Side-chain replacements in an antibody Fv designed against diphthamide biosynthesis protein 3

The target is diphthamide biosynthesis protein 3 from Basidiomycota: MVAYYDEVEIEDMVFDDVKGVYHYPCPCGDRFEISKAQLANYEDVATCPSCSLIIRVVYDPLDFEDEDTGSTTENESEAEDTNLKKD

The starting Fv, with its heavy (H:) and light (L:) chains each numbered sequentially, is: VH: QVQLQQSGPRLVRPSQTLSLTCAISGDSVTNKKAAWSWIRQSPSRGLEWLGRTKYSRVWGDDYAVSVKSRITVNPDTSRNQFTLQLNSVTPEDTALYYCARGGSGEAQSGIILIYWGQGTLVTVSS VL: QSALTQPASVSGSPGQSITISCTGTSSDIGSYDVVSWYQQHPDKAPKVLLYEVSKRASGVSSRFSGSKSGNTASLTISGLQAEDQADYHCSSYSSEEPLVFGGGTKLTVL

Backbone model:
């Protein structure tokens, strides 16, 4: 059972092109983080790396359907049919 | 200015459902920067957070462990209000009930309760 | 039983400083910087004073300040005034639920 500090729409987070993660301010002074790869894998929890506080990220998984690969090995170890959509 | 106005019955019999309404003015129940909470207060337990509802593309709800099997917080977008439904009440549910809006510009988290209703004392008794 | 422990009462004289403690565990205050403090006058709803440990809500006097150390948060009221006589409640995020409260502290201004 997980208690979220807050729920945040992905559109209210700030994307960091260099690290490939979305950020949102944490009360501790650091930032919550979640990557495009995590979102593509249906992970919706952003965690602060400093204090481990968590928020739920509200987003449409279909917007990230093609973002789950940065490496062929990772795609191969994930079941092949999860990436194959008719669209 | 945001204002919250509570209504509902003040006497409820054991085993019945407690239903309270919180009408919102100066804001929308669908404001994605807000969370809408119910809190109660009794001499023996002090303030107790009961639950909240929040709109972010979809409605998300969180409930306190002690009541999660009996509670529902329902938004009503057409009337711009939200309700508390607490099932199977007992005399231990007697309390002063508040609705509250969490979240705002400077205090962004919905667990920071900025605007409160006036309070409704609900007695659960035969 | 409150998730957070506060003294039942504290008192002080006008002009003094007083401190109200709020003690939790590593599951709440000890791990997260999300303590809030509320003031409640008789027959009134609570009003937020501080959030995120030490940040003052809009319009709140700088006489109110907050801090935490370990599992204990503290509200300090300096220059105590008669109107400060009220109940004071702390709250925090917990890993078990998003919001837990202390039992409340009655402040008497003598």
């Amino acid at each position: 059972m997980v208690a979220y500090y807050d729920e945040v729409e992905i559109e209210d987070m700030v994307f960091d092109d260099v690290k490939g993660v979305y950020h949102y301010p944490c009360p501790c002074g650091d930032r919550f983080e979640i990557s495009k790869a995590q979102l593509a894998n249906y992970e919706d929890v952003a965690t602060c790396p400093s204090c481990s506080l968590i928020i739920r990220v509200v987003y449409d998984p279909l917007d990230f359907e093609d973002e789950d690969t940065g490496s062929t090995t990772e795609n191969e170890s994930e079941a092949e049919d999860t990436n194959l959509k008719k669209d | 200015q945001v204002q919250l106005q509570q209504s509902g019955p003040r006497l409820v019999r054991p085993s019945q459902t407690l239903s309270l309404t919180c009408a919102i003015s100066g804001d929308s129940v669908t404001n994605k920067k807000a969370a809408w909470s119910w809190i109660r207060q009794s001499p023996s337990r002090g303030l107790e957070w009961l639950g909240r509802t929040k709109y972010s593309r979809v409605w998300g709800d969180d409930y306190a462990v002690s009541v999660k099997s009996r509670i529902t917080v329902n938004p009503d977008t057409s009337r711009n209000q939200f309700t508390l439904q607490l099932n199977s009440v007992t005399p231990e549910d007697t309390a002063l009930y508040y609705c509250a809006r969490g979240g705002s510009g400077e205090a962004q988290s919905g667990i920071i309760l900025i605007y409160w209703g006036q309070g409704t004392l609900v007695t659960v008794s035969s | 039983q409150s998730a957070l422990t506060q003294p039942a009462s504290v008192s002080g004289s006008p002009g003094q400083s007083i401190t109200i403690s709020c003690t939790g565990t590593s599951s709440d205050i000890g791990s997260y910087d999300v303590v809030s403090w509320y003031q409640q006058h008789p027959d009134k709803a609570p009003k937020v004073l501080l959030y995120e440990v030490s940040k003052r809500a809009s319009g709140v006097s700088s006489r109110f300040s907050g801090s935490k150390s370990g599992n204990t948060a503290s509200l300090t009221i300096s220059g105590l005034q008669a109107e400060d006589q009220a109940d004071y409640h702390c709250s925090s995020y917990s890993s078990e639920e998003p919001l837990v409260f202390g039992g409340g502290t009655k402040l008497t201004v003598l």

All structures and changes in binding described here are computed predictions, untested by experiment.

(1) H:Arg57Pro + H:Gly60Phe + H:Ser109Thr + L:Val34Tyr is predicted to weaken binding greatly relative to the starting design. In CDR-H2, H:Arg57 forms a salt bridge with target Glu11, hydrogen-bonds through its backbone to Glu9, and lies against Val58 and Tyr59. Proline cannot keep that charge pairing, while the replacements at H:109 and L:34 add bulk beside target Tyr5. Either effect could matter, but the variant cannot be placed reliably on the target, so its contacts are unknown.

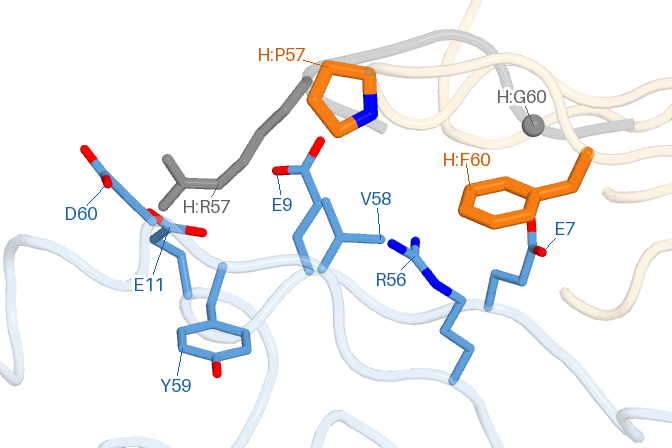
H:Arg57Pro + H:Gly60Phe near target Glu7, Glu9, Glu11 and Val58, with old side chains in gray, new ones in orange and target residues in blue. In every panel, a dashed line is a polar contact in that particular model; some don't hold up in repeat predictions, and the text doesn't count them.

(2) With H:Lys54Asn + L:Ser95Leu, computed binding goes down sharply. H:Lys54 in CDR-H2 rests against target Glu7, and L:Ser95 in CDR-L3 only grazes target Ala3. No dependable complex emerges, though removing a positive charge beside an acidic residue is a plausible cost.

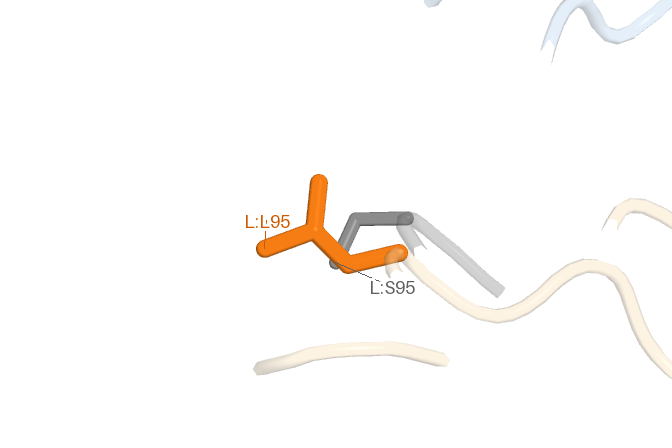
L:Ser95Leu overlaid on the starting complex, with no target residue near enough to draw.

(3) L:Tyr32Met + L:Ser95Phe is predicted to diminish binding severely. L:Tyr32 in CDR-L1 lies against target Leu53, a nonpolar contact that flexible methionine may reproduce poorly. Phenylalanine also brings a large ring to a site near target Ala3. The variant's orientation is uncertain, leaving both explanations tentative.

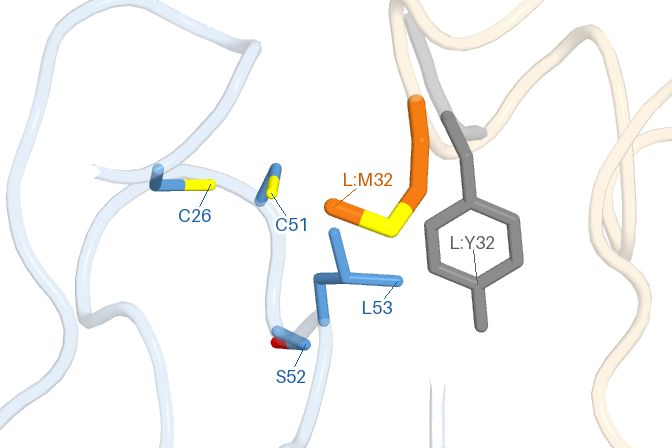
L:Tyr32Met overlaid on the starting complex near target Cys51, Ser52 and Leu53.

(4) For H:Arg52Ser + H:Lys54His + H:Ile112Leu + L:Ser31Thr, computed binding goes far down. H:Arg52 in CDR-H2 donates a hydrogen bond to the backbone of target Tyr4, which serine is probably too short to reach. H:Ile112 has no persistent contact and L:Ser31 only brushes target Cys51. The loss of two basic side chains is therefore the likelier cause, although no trustworthy structure confirms it.

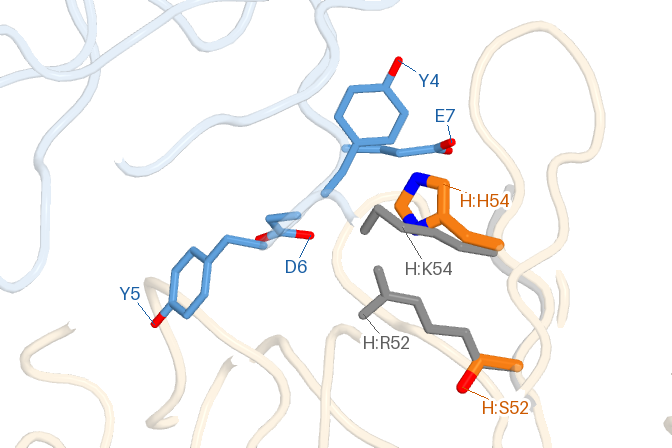
H:Lys54His + H:Arg52Ser overlaid on the starting complex beside target Tyr4, Tyr5, Asp6 and Glu7.

(5) H:Ser109Tyr + L:Ser31Met is predicted to weaken binding by a wide margin. The small H:Ser109 in CDR-H3 sits directly against target Tyr5, where a second aromatic ring might be hard to accommodate. The new contacts are unresolved, and the light-chain methionine may also contribute.

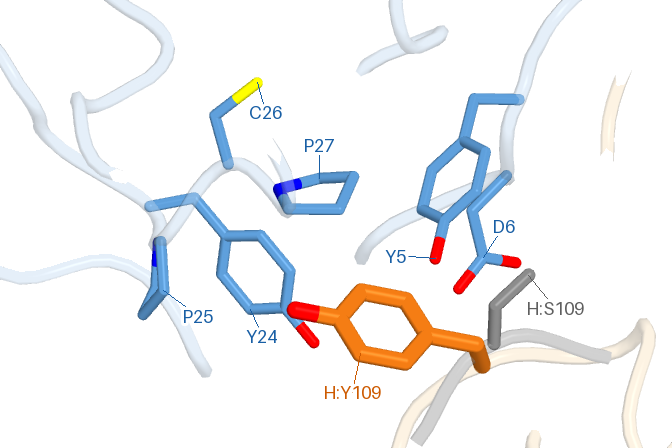
H:Ser109Tyr with target Tyr5, Asp6, Tyr24 and Pro27.

(6) H:Arg52Asp + L:Pro98Arg sends computed binding steeply down. Aspartate reverses the charge at H:52 and cannot donate the side-chain hydrogen bond to target Tyr4. In CDR-L3, a long cation replaces a proline that skims target Ala3 and Tyr4 and may help shape the loop. No well-defined complex is available to distinguish these effects.

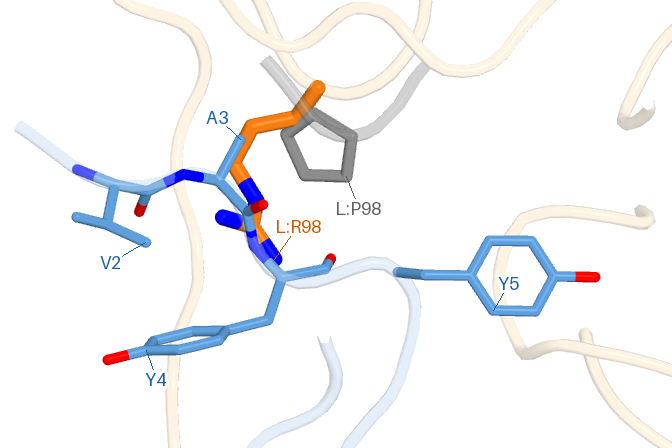
L:Pro98Arg overlaid on the starting complex near target Val2, Ala3, Tyr4 and Tyr5.

(7) H:Arg52Ser + H:Lys54Asn + H:Ile111Val + L:Glu96Asp is predicted to diminish binding greatly. Every replacement shortens a side chain facing the target's N-terminal segment, at Tyr4, Glu7, Tyr5 and, marginally, Ala3, respectively. The variant has no clear placement, but lost reach and lost positive charge would be consistent with the earlier results at H:52 and H:54.

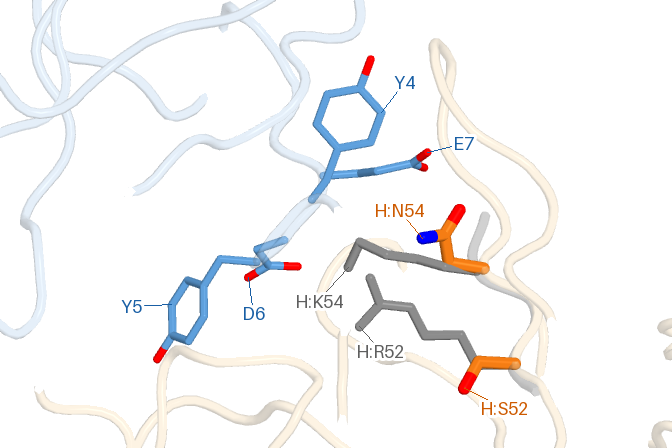
H:Lys54Asn + H:Arg52Ser overlaid on the starting complex along target Tyr4 to Glu7.

(8) With H:Arg57Thr + L:Val34Thr + L:Tyr93Pro + L:Glu96Asp, computed binding goes down heavily. Threonine at H:57 cannot form the salt bridge to target Glu11, and at L:34 it introduces a hydroxyl where valine meets target Tyr5 and Pro27. L:Tyr93 in CDR-L3 hydrogen-bonds to the backbone of target Ala3 and touches Ala3, Tyr4, Tyr5 and Leu53, a surface proline is unlikely to cover. The bound arrangement is uncertain, and no single cause can be assigned.

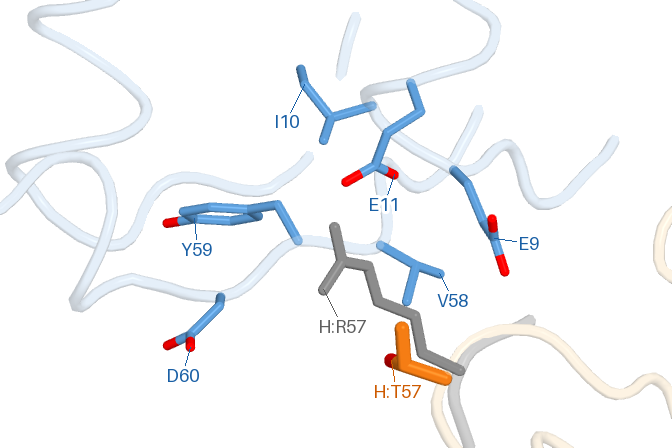
H:Arg57Thr overlaid on the starting complex near target Glu9, Glu11, Val58 and Tyr59.

(9) H:Ser56His + L:Tyr93Arg is predicted to weaken binding drastically. Histidine enlarges a CDR-H2 residue lying against target Glu9 and Val58, while arginine brings a charge to the largely nonpolar patch around target Ala3, Tyr5 and Leu53. Crowding and charge burial are reasonable inferences, though the variant yields no reliable contacts.

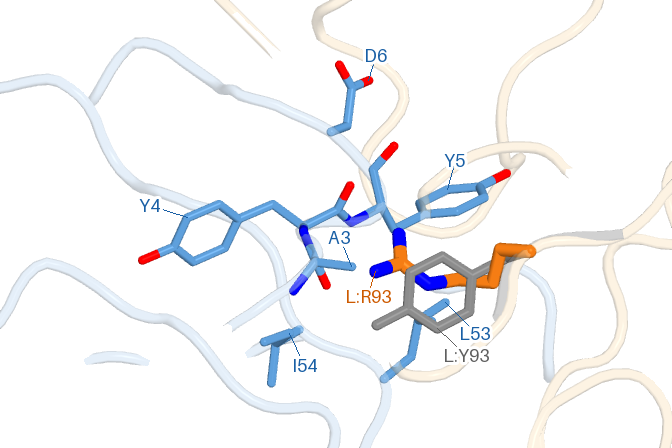
L:Tyr93Arg overlaid on the starting complex among target Ala3, Tyr4, Tyr5 and Leu53.

(10) For H:Lys54Phe + H:Ile112Ala, computed binding goes down sharply. Phenylalanine offers surface but no complementary charge to target Glu7, again suggesting that lysine suits this site. H:Ile112 makes no lasting target contact, but truncating it could disturb CDR-H3. The complex is poorly defined, and the starting design remains the best design so far.

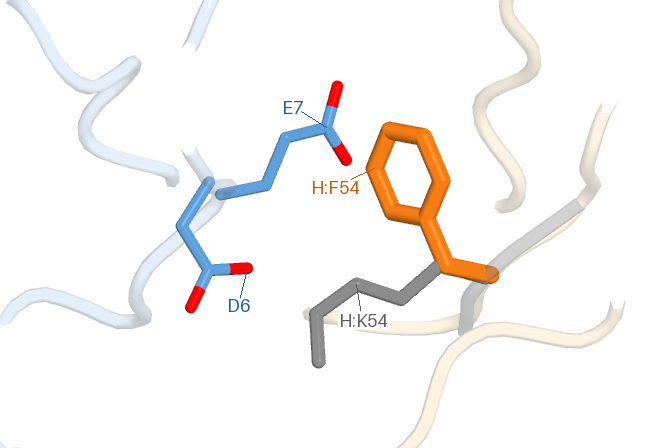
H:Lys54Phe overlaid on the starting complex beside target Asp6 and Glu7.

(11) H:Arg57Lys + L:Tyr93Leu is predicted to strengthen binding. Lysine keeps the salt bridge to target Glu11 and the contacts with Glu9 and Val58, but gives up Tyr59 and the backbone hydrogen bond. Leucine retains only a nonpolar contact with target Ala3. Elsewhere, H:Ser109 gains a hydrogen bond to the backbone of target Tyr5, L:Tyr32 reaches target Ser52, and L:Val34 meets target Leu53. Against this, H:Arg52 and H:Gln108 lose their hydrogen bonds to target Tyr4 and Tyr24, and H:Ser56 leaves target Val58. This mixed exchange does not clearly explain the gain, although preserving charge at H:57 and hydrophobicity at L:93 may make it possible. The variant becomes the best design so far, and both replacements are carried forward.

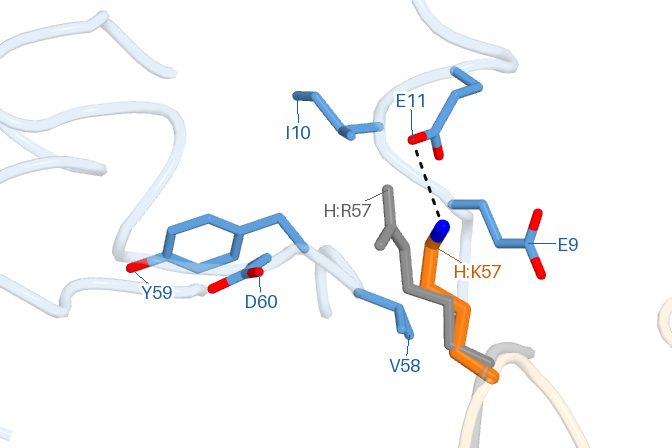
H:Arg57Lys with target Glu9, Glu11, Val58 and Tyr59.

(12) H:Ser109Asn + L:Ser31Asn + L:Val34Tyr + L:Pro98Asp is predicted to diminish binding greatly relative to variant 11. In that design, H:Ser109 and L:Val34 both touch target Tyr5, whereas L:Ser31 and L:Pro98 are peripheral. Larger side chains could crowd the target tyrosine and disrupt the hydrogen bond to its backbone, but the modelled complex is too uncertain to show this.

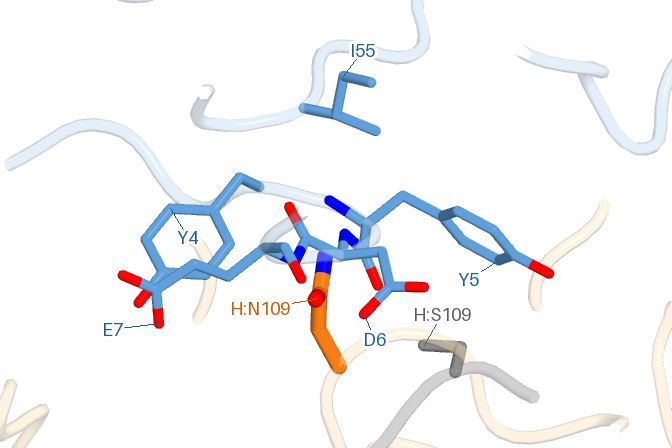
H:Ser109Asn overlaid on the variant 11 complex near target Tyr4, Tyr5, Asp6 and Glu7.

(13) H:Asn31Lys + H:Lys57Arg + H:Gly60Phe + L:Leu93Tyr is predicted to boost binding over variant 11. Two replacements restore starting residues: H:Arg57 pairs with target Glu11 and regains Tyr59, and L:Tyr93 recovers its hydrogen bond to target Ala3 and its contacts with Tyr5 and Leu53. Where glycine has no stable contact, H:Phe60 in CDR-H2 lies across target Glu7, Arg56 and Val58, whose aliphatic portions can support a ring. H:Lys54 gains a salt bridge to target Asp6 and a hydrogen bond to the Glu7 backbone. L:Asp33 gains target Pro27, while L:Tyr32 and L:Val34 lose their added contacts. H:Lys31 in CDR-H1 has no steady partner, though its charge may suit this acidic target. The phenylalanine offers the most direct explanation, but its effect is not isolated, and it also occurs in variant 1 with the opposite outcome. All four replacements pass into the new best design so far.

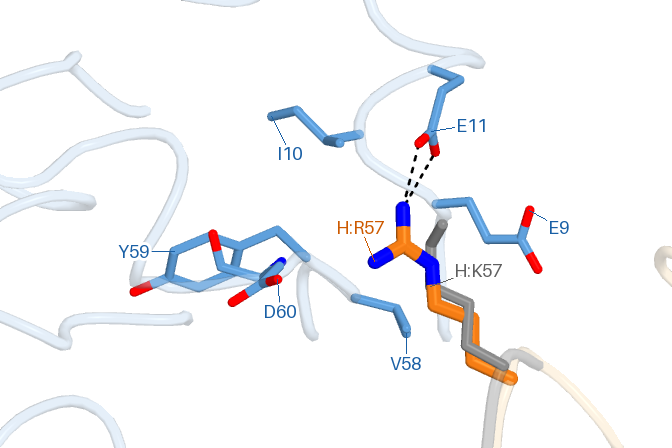
H:Lys57Arg with target Glu9, Glu11, Val58 and Tyr59.

(14) With H:Asp61Gly + H:Ser109Gln + L:Asp33Gly + L:Ser95Asn, computed binding goes far down from variant 13. The binder shifts on the target, and glutamine at H:109 only brushes target Tyr24 and Pro25 instead of resting on Tyr5. Glycine at L:33 loses target Pro27 and Cys28, and the backbone-to-backbone hydrogen bond between L:95 and target Ala3 disappears. H:Phe60 also loses target Val58. H:Asp62 no longer lies near the like-charged target Glu7, but any relief appears insufficient to offset these losses.

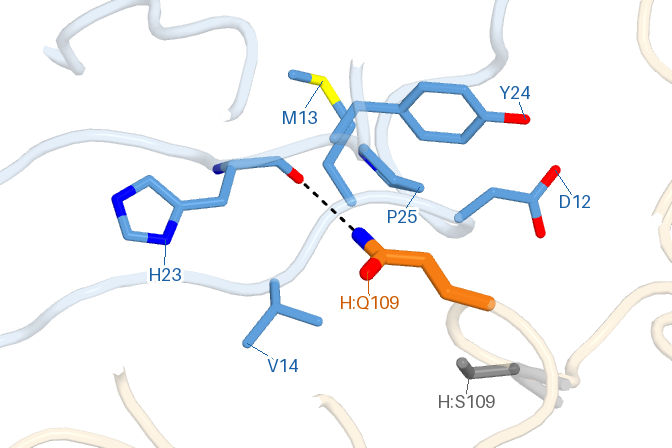
H:Ser109Gln near target His23, Tyr24 and Pro25, with the earlier binder overlaid on the new complex.

(15) H:Asp61Tyr + L:Val34Phe is predicted to weaken binding severely. H:Asp61 has no sustained target contact, whereas L:Val34 in CDR-L1 fits against target Tyr5 and Pro27. No credible placement is found, but the result agrees with both tyrosine variants at L:34 in suggesting little room for a ring.

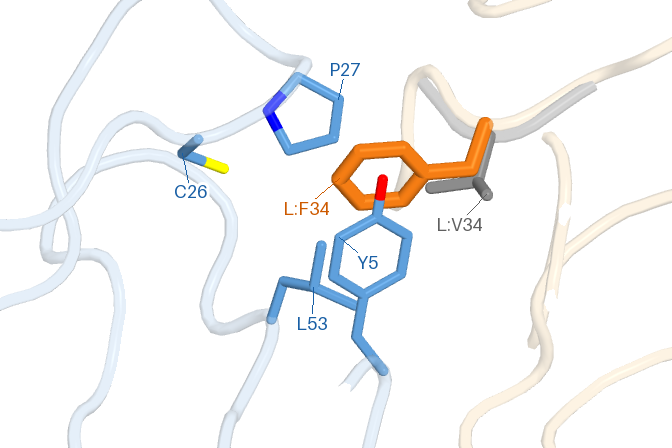
L:Val34Phe overlaid on the variant 13 complex near target Tyr5, Pro27 and Leu53.

(16) For H:Asp61Tyr + H:Ser109Trp + L:Tyr93Met + L:Glu97Met, computed binding goes down steeply. H:Trp109 touches target Tyr5 and Tyr24, and L:Met93 covers target Ala3, Tyr4, Tyr5 and Leu53 without tyrosine's hydrogen bond. H:Tyr61 and L:Met97 engage the target little or not at all. L:Tyr32 gains target Ser52, but L:Asp33 loses target Pro27 and Cys28. Since variant 11 tolerates the missing hydrogen bond, that loss alone is an unconvincing explanation; the bulky tryptophan may instead displace CDR-L1.

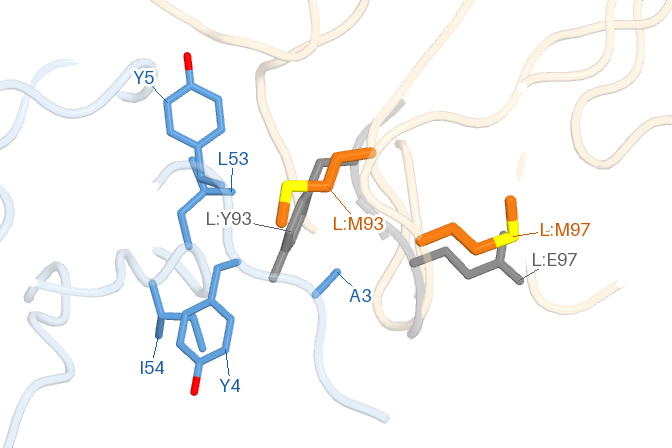
L:Tyr93Met + L:Glu97Met with target Ala3, Tyr4, Tyr5 and Leu53.

The best design overall is variant 13, which differs from the start only by H:Asn31Lys + H:Gly60Phe and is predicted to bind far more strongly: VH: QVQLQQSGPRLVRPSQTLSLTCAISGDSVTKKKAAWSWIRQSPSRGLEWLGRTKYSRVWFDDYAVSVKSRITVNPDTSRNQFTLQLNSVTPEDTALYYCARGGSGEAQSGIILIYWGQGTLVTVSS VL: QSALTQPASVSGSPGQSITISCTGTSSDIGSYDVVSWYQQHPDKAPKVLLYEVSKRASGVSSRFSGSKSGNTASLTISGLQAEDQADYHCSSYSSEEPLVFGGGTKLTVL

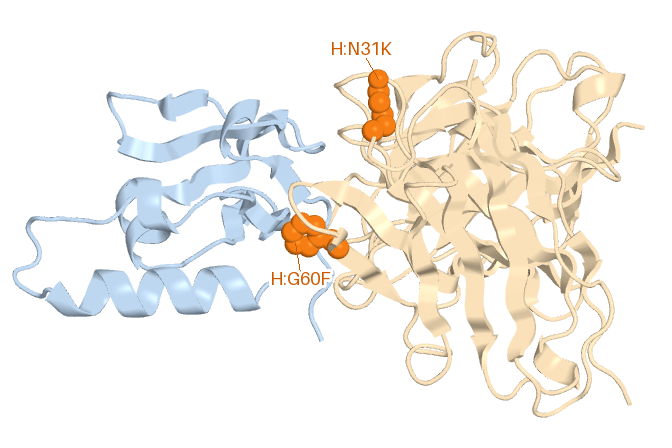
The whole final complex, with the target in pale blue, the binder in pale orange and side chains that differ from the start as orange spheres.

The final interface is modelled with moderate confidence, and every variant combines several replacements, so preferences at individual positions remain inferences. The predictions favor basic heavy-chain residues along the target's acidic stretch: H:Lys54 at Asp6 and Glu7, arginine or lysine at H:57 opposite Glu11, and H:Lys32 and H:Lys33 at Asp12. They also favor keeping H:Arg52 and H:Ser56, which hydrogen-bond to the target's Tyr4 backbone and Glu9, and placing phenylalanine at H:60 over target Glu7, Arg56 and Val58.

Around target Tyr5, the predictions favor a close fit from a small H:Ser109 and the aliphatic H:Ile111 and L:Val34. Nearby, L:Tyr32 covers target Leu53, L:Asp33 meets target Pro27 and Cys28, and L:Tyr93, L:Ser95 and L:Pro98 hold target Ala3. Leucine is tolerated at L:93 in one combination, whereas proline, arginine and methionine appear there only in variants with much weaker predicted binding. The changes most consistently disfavored are removing positive charge at H:52, H:54 or H:57, enlarging H:109, and placing an aromatic ring at L:34.